# Nanobody design against an HTH arsR-type domain-containing protein

The nanobody covers a helix face, neighbouring strands and nearby loops on an HTH arsR-type domain-containing protein from a Chloroflexota bacterium. On this surface, polar and charged residues border a hydrophobic patch. All structures and outcomes here come from evaluating computer-built complexes, with nothing measured experimentally.

Target: MADIALFGESAVRRQILRTFFARPGIVRHVRELARELGWSATIVGQELDRLERTGILTSERIGRARRYRIDEQSPIASEIRSLVQKTIGIEARIRDTIADLPGIDEAFLYGSYARGDERSTSDLDLFVIGPVDQELLSERLTEAERELGRDINVASYERGELERLRTEGDLFIEQVFDGARVPLISRQATT

Starting nanobody: EVQLQESGGGLVQAGGSLRLSCAASGRTSFVRTMGWFRQAPGKEREFVAEIRLTTESIYYADSVKGRFTISRDNAKNTVYLQMNSLKPEDTAVYYCAARDMFKPFYDYWGQGTQVTVSS

Predicted structure:
Amino acid sequence: MADIALFGESAVRRQILRTFFARPGIVRHVRELARELGWSATIVGQELDRLERTGILTSERIGRARRYRIDEQSPIASEIRSLVQKTIGIEARIRDTIADLPGIDEAFLYGSYARGDERSTSDLDLFVIGPVDQELLSERLTEAERELGRDINVASYERGELERLRTEGDLFIEQVFDGARVPLISRQATT
Amino acid sequence: EVQLQESGGGLVQAGGSLRLSCAASGRTSFVRTMGWFRQAPGKEREFVAEIRLTTESIYYADSVKGRFTISRDNAKNTVYLQMNSLKPEDTAVYYCAARDMFKPFYDYWGQGTQVTVSS
Repeated sequence: MADIALFGESAVRRQILRTFFARPGIVRHVRELARELGWSATIVGQELDRLERTGILTSERIGRARRYRIDEQSPIASEIRSLVQKTIGIEARIRDTIADLPGIDEAFLYGSYARGDERSTSDLDLFVIGPVDQELLSERLTEAERELGRDINVASYERGELERLRTEGDLFIEQVFDGARVPLISRQATT
Repeated sequence: EVQLQESGGGLVQAGGSLRLSCAASGRTSFVRTMGWFRQAPGKEREFVAEIRLTTESIYYADSVKGRFTISRDNAKNTVYLQMNSLKPEDTAVYYCAARDMFKPFYDYWGQGTQVTVSS
């Protein structure tokens, strides 16, 4: 519901935003995007122009075509990216896909996505804490992978197992917790 | 665990073709990536090709692009490597490998199948 409050009821606008924020370096022109989304070029063109006027997208002419991309020079580019990802993008889709699974105490993204240095071919790295059923988790994350067009790699640990690894100085665990992380699920312990 | 079974290796003249197959069995519900590696005598094992089973993204080593094609049979957990325009330097043991969603590396390996390309 936050997506409607923030981006309005325009389905085409939300679809355009999902497209440009799905991977680093997405560039599209009007007819290409209209074909991909199943909308008329007129409707897509109007929304692209609106998004450019508001500073979310920028365009340039290359040959006879006008090509759109995220305006990385906008002073609010990082805030816009965060809002898109948390409401209609990668972070929202993964969170919502797994939110009702029993046994997840915490879940977060790490690795290149969380550092902000991912490449267009990068996988998503998901860390899950809790006694979740791996078969159920795998089935739900397959849905997310299909929707996002990105593979998801999972590191899954029960709390006690994670504590033992941290005590032993496990290099992977230290690297994850010393690095950037994007929280998706944080459940309060019992009280 | 996951078991991988290769087939289709053999002896072929330079310029010829072979098709390798790899069938996955066991606990395959977690398998996300299957691929092919090769090891020539005295050399380190090298990446050849991989396919992401959910997104169907495909990646090739530069040395085989345009000559090799990886594909899969969605119904049978089987991947194929079609090798065309074979060269003597393609001679190696070819290994099928798999990575599941919960593992960061290729942890499952087949026994390998010999491919020999004569000049």

Numbering is sequential along each chain, not by an antibody scheme. All three of the binder's recognition loops, CDR1 to CDR3, meet the target. Each mutant is made from and compared with the baseline, the best design so far.

1. F102→R + K103→M, in CDR3, is predicted to be very harmful. Binder F102 lies against target Q134, L137, S138, V154 and S156, while K103 only grazes target V154. The mutant cannot be placed reliably. Putting a charge into a partly hydrophobic site is a plausible cause, though the changes are not separated.

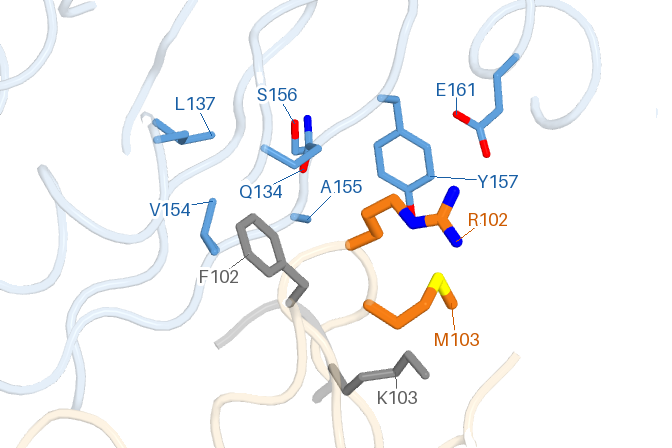
F102→R + K103→M near target L137, V154 and S156, with old side chains gray, new ones orange and target residues blue. Dashes in these pictures mark polar contacts in a single prediction; only those that persist from model to model count as bonds in the text.

2. With F30→Y + T54→S + T55→S, predicted affinity falls steeply. In CDR1, F30 covers target Q134, E135 and S138. In CDR2, T54 meets target E145 and R146, and T55 touches target G149 and R150 while hydrogen-bonding to D151. No dependable pose emerges, so the added hydroxyl and the two lost methyl groups all remain suspects.

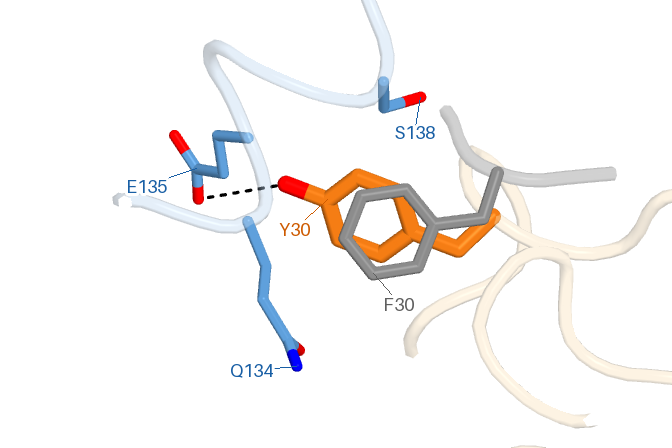
F30→Y beside target Q134, E135 and S138.

3. F30→L + F102→M is far inferior by the score. Binder L30 only brushes the helix, while M102 keeps most of the ring's partners but loses target S138. Binder T55 shifts its packing, and T54 and P104 gain contact with target T142 and F172, respectively. Those gains apparently cannot replace two broad aromatic surfaces.

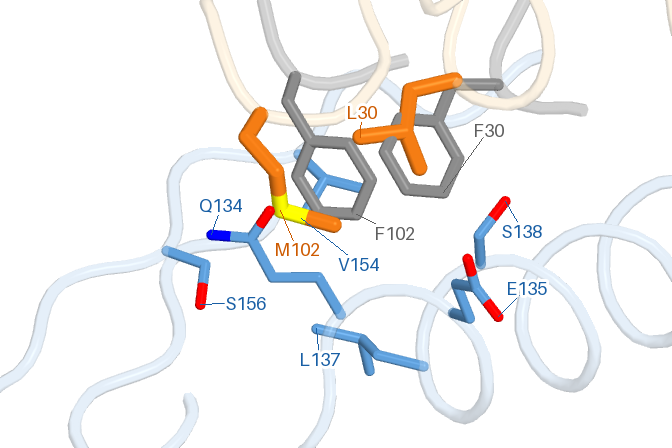
F30→L + F102→M with target Q134, L137, S138 and V154.

4. T33→A + M101→L is predicted to be severely damaging. T33, in CDR1, scarcely reaches target D151. M101, in CDR3, nestles against target S138, L141 and V154 and forms a backbone hydrogen bond with that valine. Branched leucine may fit less well than flexible methionine, but there is no trustworthy pose to check.

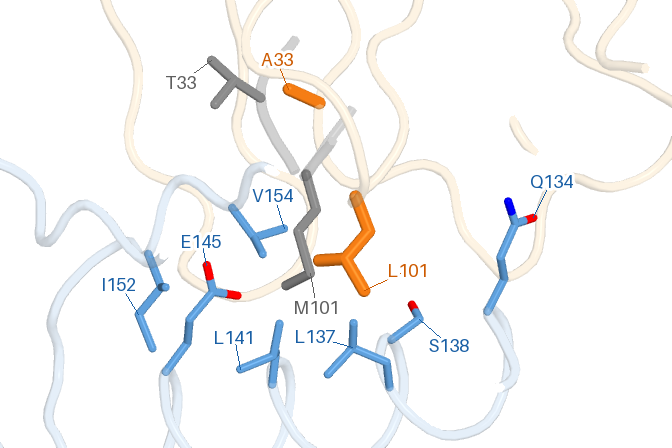
T33→A + M101→L with target S138, L141 and V154.

5. The modelled interaction gets much weaker with S29→H + M101→T. In CDR1, S29 hydrogen-bonds to target E135. Bulkier histidine could disturb that bond, and short, polar threonine could leave target L141 uncovered. Both are inferences, since the mutant's placement is uncertain.

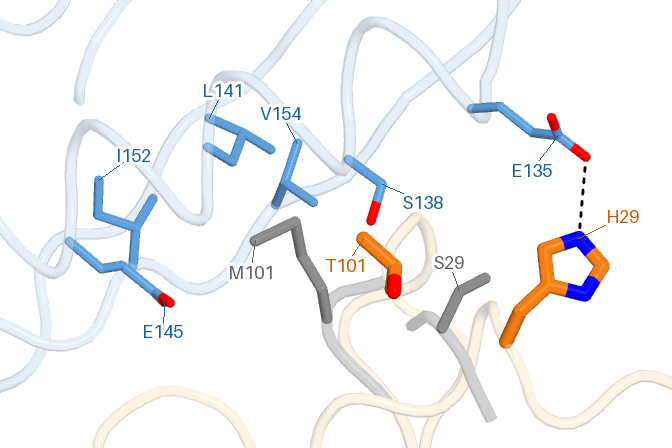
S29→H + M101→T near target E135, S138, L141 and V154.

6. T33→I + K103→L is predicted to be harmful. The old side chains lightly touch target D151 and V154, respectively, and neither replacement holds a lasting contact. Such small contact differences do not explain the loss.

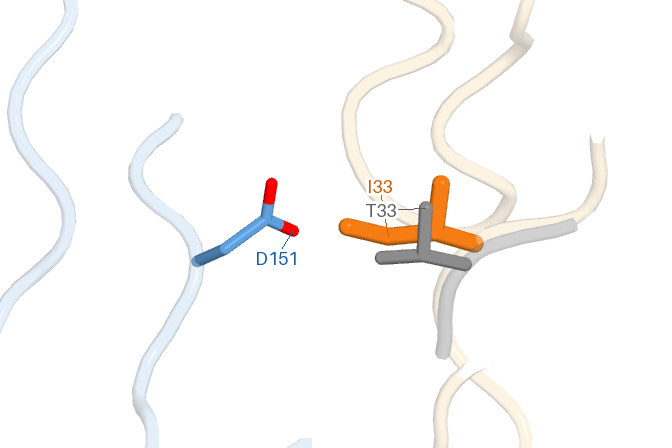
T33→I beside target D151.

7. For F30→Y + F102→Y, predicted affinity falls sharply. Both original rings rest against target Q134 and S138, and each gains only a hydroxyl, yet no reliable pose results. At least one site may lack the room or the hydrogen-bond partner that a buried hydroxyl needs.

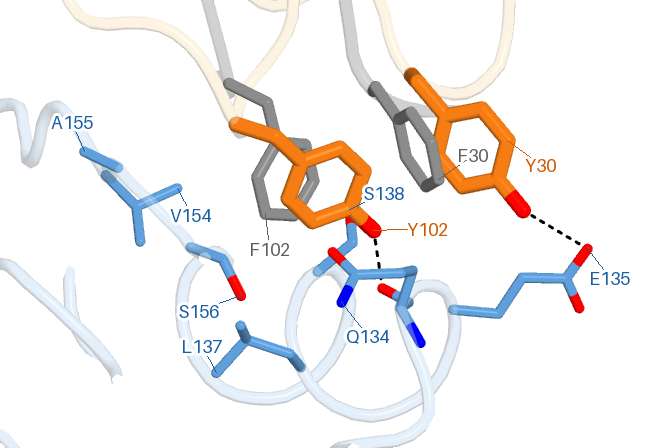
F30→Y + F102→Y with target Q134, L137, S138 and V154.

8. F30→L + T54→H makes the modelled interaction far weaker. Leucine removes the ring over target Q134, E135 and S138, while histidine adds one beside target E145 and R146. Lost packing or awkward bulk could be responsible, but the new contacts cannot be established.

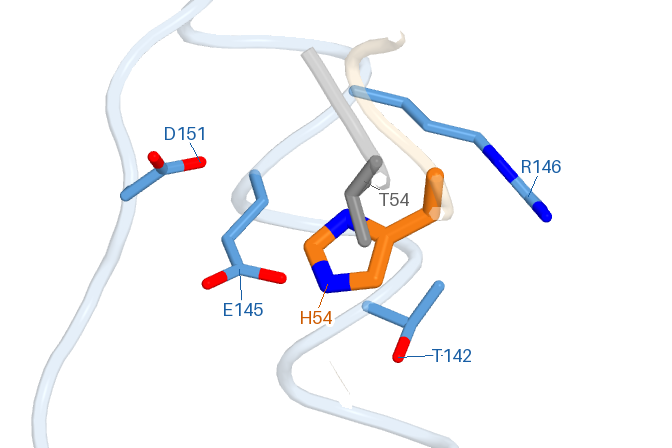
T54→H near target T142, E145 and R146.

9. R52→Q + Y59→F, in CDR2, is predicted to be highly damaging. Binder R52 forms salt bridges with target D123 and D151, and Y59 leans on target T121. Neutral glutamine cannot pair with those charges as arginine does. That is a likely cause, although the pose is unresolved and the lost tyrosine hydroxyl may also matter.

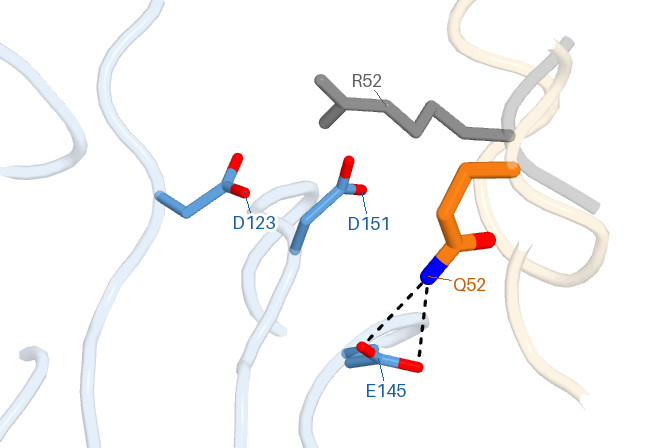
R52→Q with target D123, E145 and D151.

10. With T54→I + K103→R, predicted affinity rises. Binder I54 keeps target E145 and R146 and also reaches T142, while R32, in CDR1, adds packing to its salt bridge with target E145. Binder R103 has no persistent partner. Isoleucine is branched like threonine but larger and nonpolar, so it may cover the helix better, though its effect is not isolated. Both changes enter the baseline.

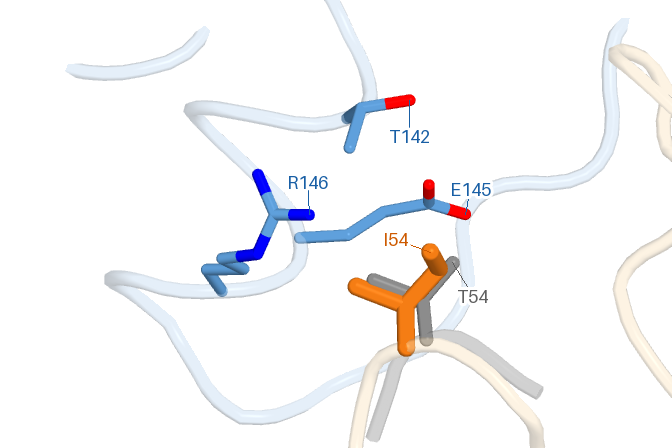
T54→I near target T142, E145 and R146.

11. R27→N + S29→G + M101→I is inferior by the score. In the current baseline, CDR1's R27 forms a salt bridge with target E135, and S29 hydrogen-bonds to target E135 and S138. These links disappear. Binder I101 keeps target L141 and V154, including the backbone bond, but loses S138. The polar losses, the reduced packing or both could account for the decline.

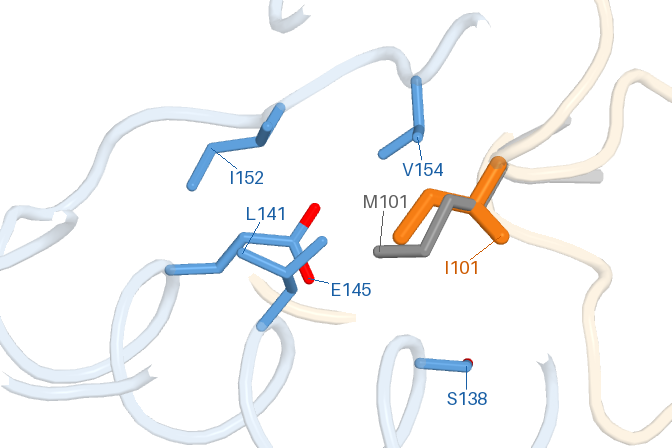
M101→I among target S138, L141 and V154.

12. F30→L + S57→K is predicted to be advantageous. Binder L30 retains only target E135. In CDR2, S57 has no stable contact, whereas K57 hydrogen-bonds to the backbone of target T121 and G149. Binder M101 also picks up target I152. Lysine's long reach to backbone carbonyls plausibly outweighs the reduced packing at position 30. Both changes are carried forward.

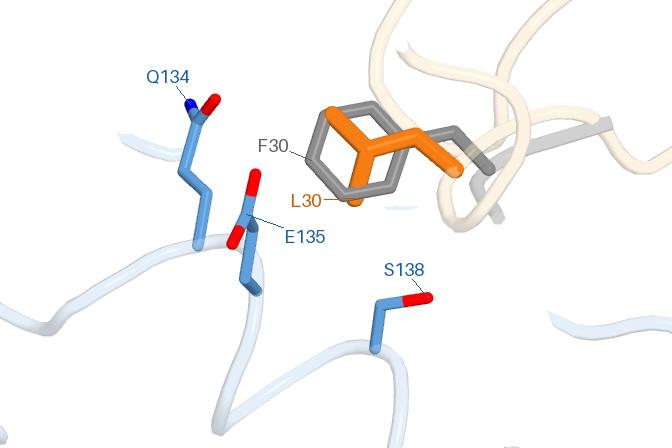
F30→L beside target Q134, E135 and S138.

13. The modelled interaction gets stronger with L30→F + D100→Y + Y106→L. The restored F30 regains target Q134 and S138. CDR3 positions 100 and 106 make no sustained contact before or after, but their neighbours adjust. Binder R103 gains a backbone bond with target V154 and contact with A155, binder F102 gains target S138, and binder M101 loses packing against target I152 and V154. The ring, a reshaped loop or both may help. This mutant becomes the baseline.

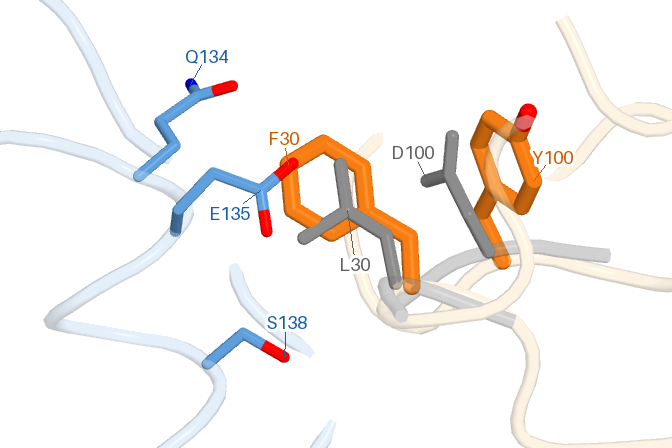
L30→F + D100→Y with target Q134, E135 and S138.

14. R32→K + I54→L + F102→L is predicted to be very harmful. Binder R32 hydrogen-bonds to target S138 and T142 and pairs with E145, and lysine preserves most of this. Binder L54 loses target T142, however, and L102 leaves the ring's site for target N153. The pose shifts, with binder R27 and S29 engaging target E139 and S29 losing its earlier bonds. Loss of the aromatic anchor may be what lets the nanobody slide.

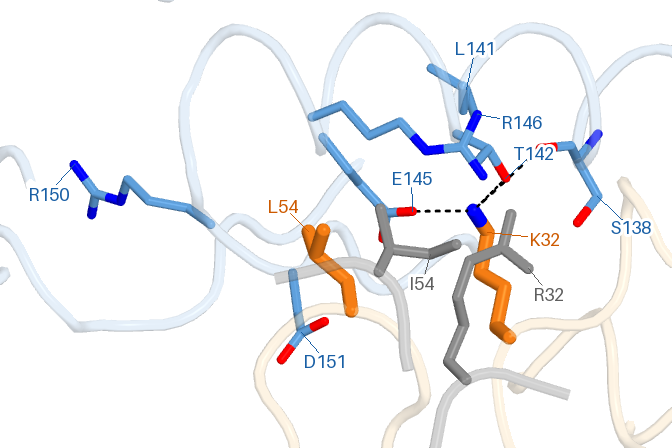
R32→K + I54→L near target S138, T142, E145 and R146.

15. R32→T + F102→Q + R103→F is far inferior by the score. Threonine lacks the reach and charge that suit target E145, and glutamine brings a polar group to the site by target L137 and V154. Phenylalanine replaces an arginine lying against target A155 and F172. With no credible pose, any of these could contribute.

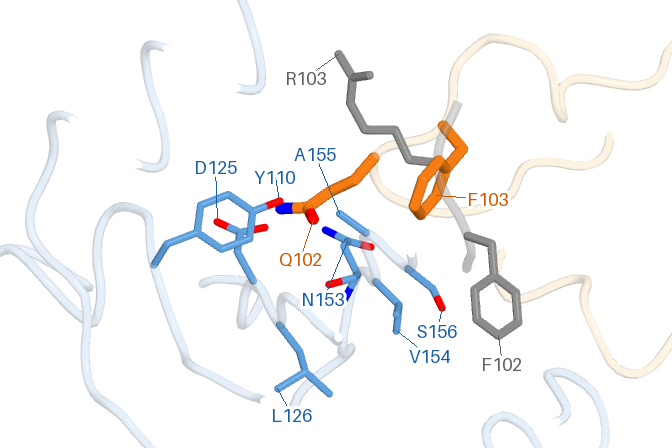
F102→Q + R103→F, overlaid on the baseline pose, near target N153, V154, A155 and S156.

The best design is mutant 13, far superior to the start by the score and with a confidently predicted interface. Its net changes are T54→I + S57→K + D100→Y + K103→R + Y106→L.

Final nanobody: EVQLQESGGGLVQAGGSLRLSCAASGRTSFVRTMGWFRQAPGKEREFVAEIRLITEKIYYADSVKGRFTISRDNAKNTVYLQMNSLKPEDTAVYYCAARYMFRPFLDYWGQGTQVTVSS

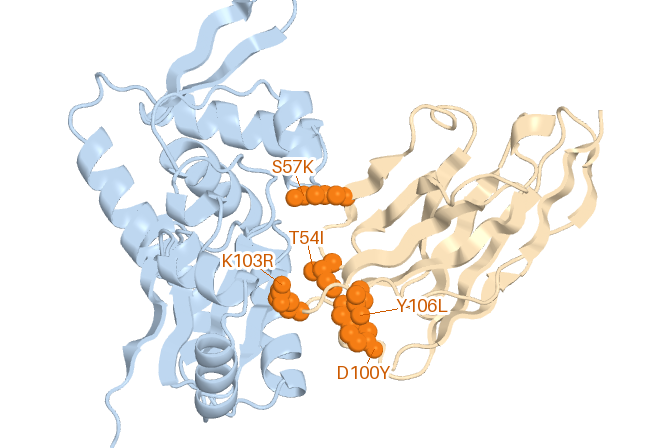
The final complex, with the target pale blue, the binder pale orange and side chains that differ from the start as orange spheres.

The predictions favor a hydrophobic centre on the binder: phenylalanine at 30 against the target helix, with methionine at 101 and phenylalanine at 102 between helix and strand. The backbones of binder residues 101 and 103 pair with target V154, and binder F105 rests on target N153. Around this centre, they favor arginines at 27, 32 and 52 facing target E135, E145 and the D123/D151 pair, respectively. Small hydrogen-bonding residues suit binder positions 29 and 55, isoleucine suits 54, and lysine at 57 reaches the target's loops.

The predictions argue against replacing binder M101 or F102, putting tyrosine at 30, or removing the charges that face the target's acids. Leucine at 30 appears in an improved design only alongside K57. Because every mutant combines changes, these preferences are inferred from combinations rather than established for single residues.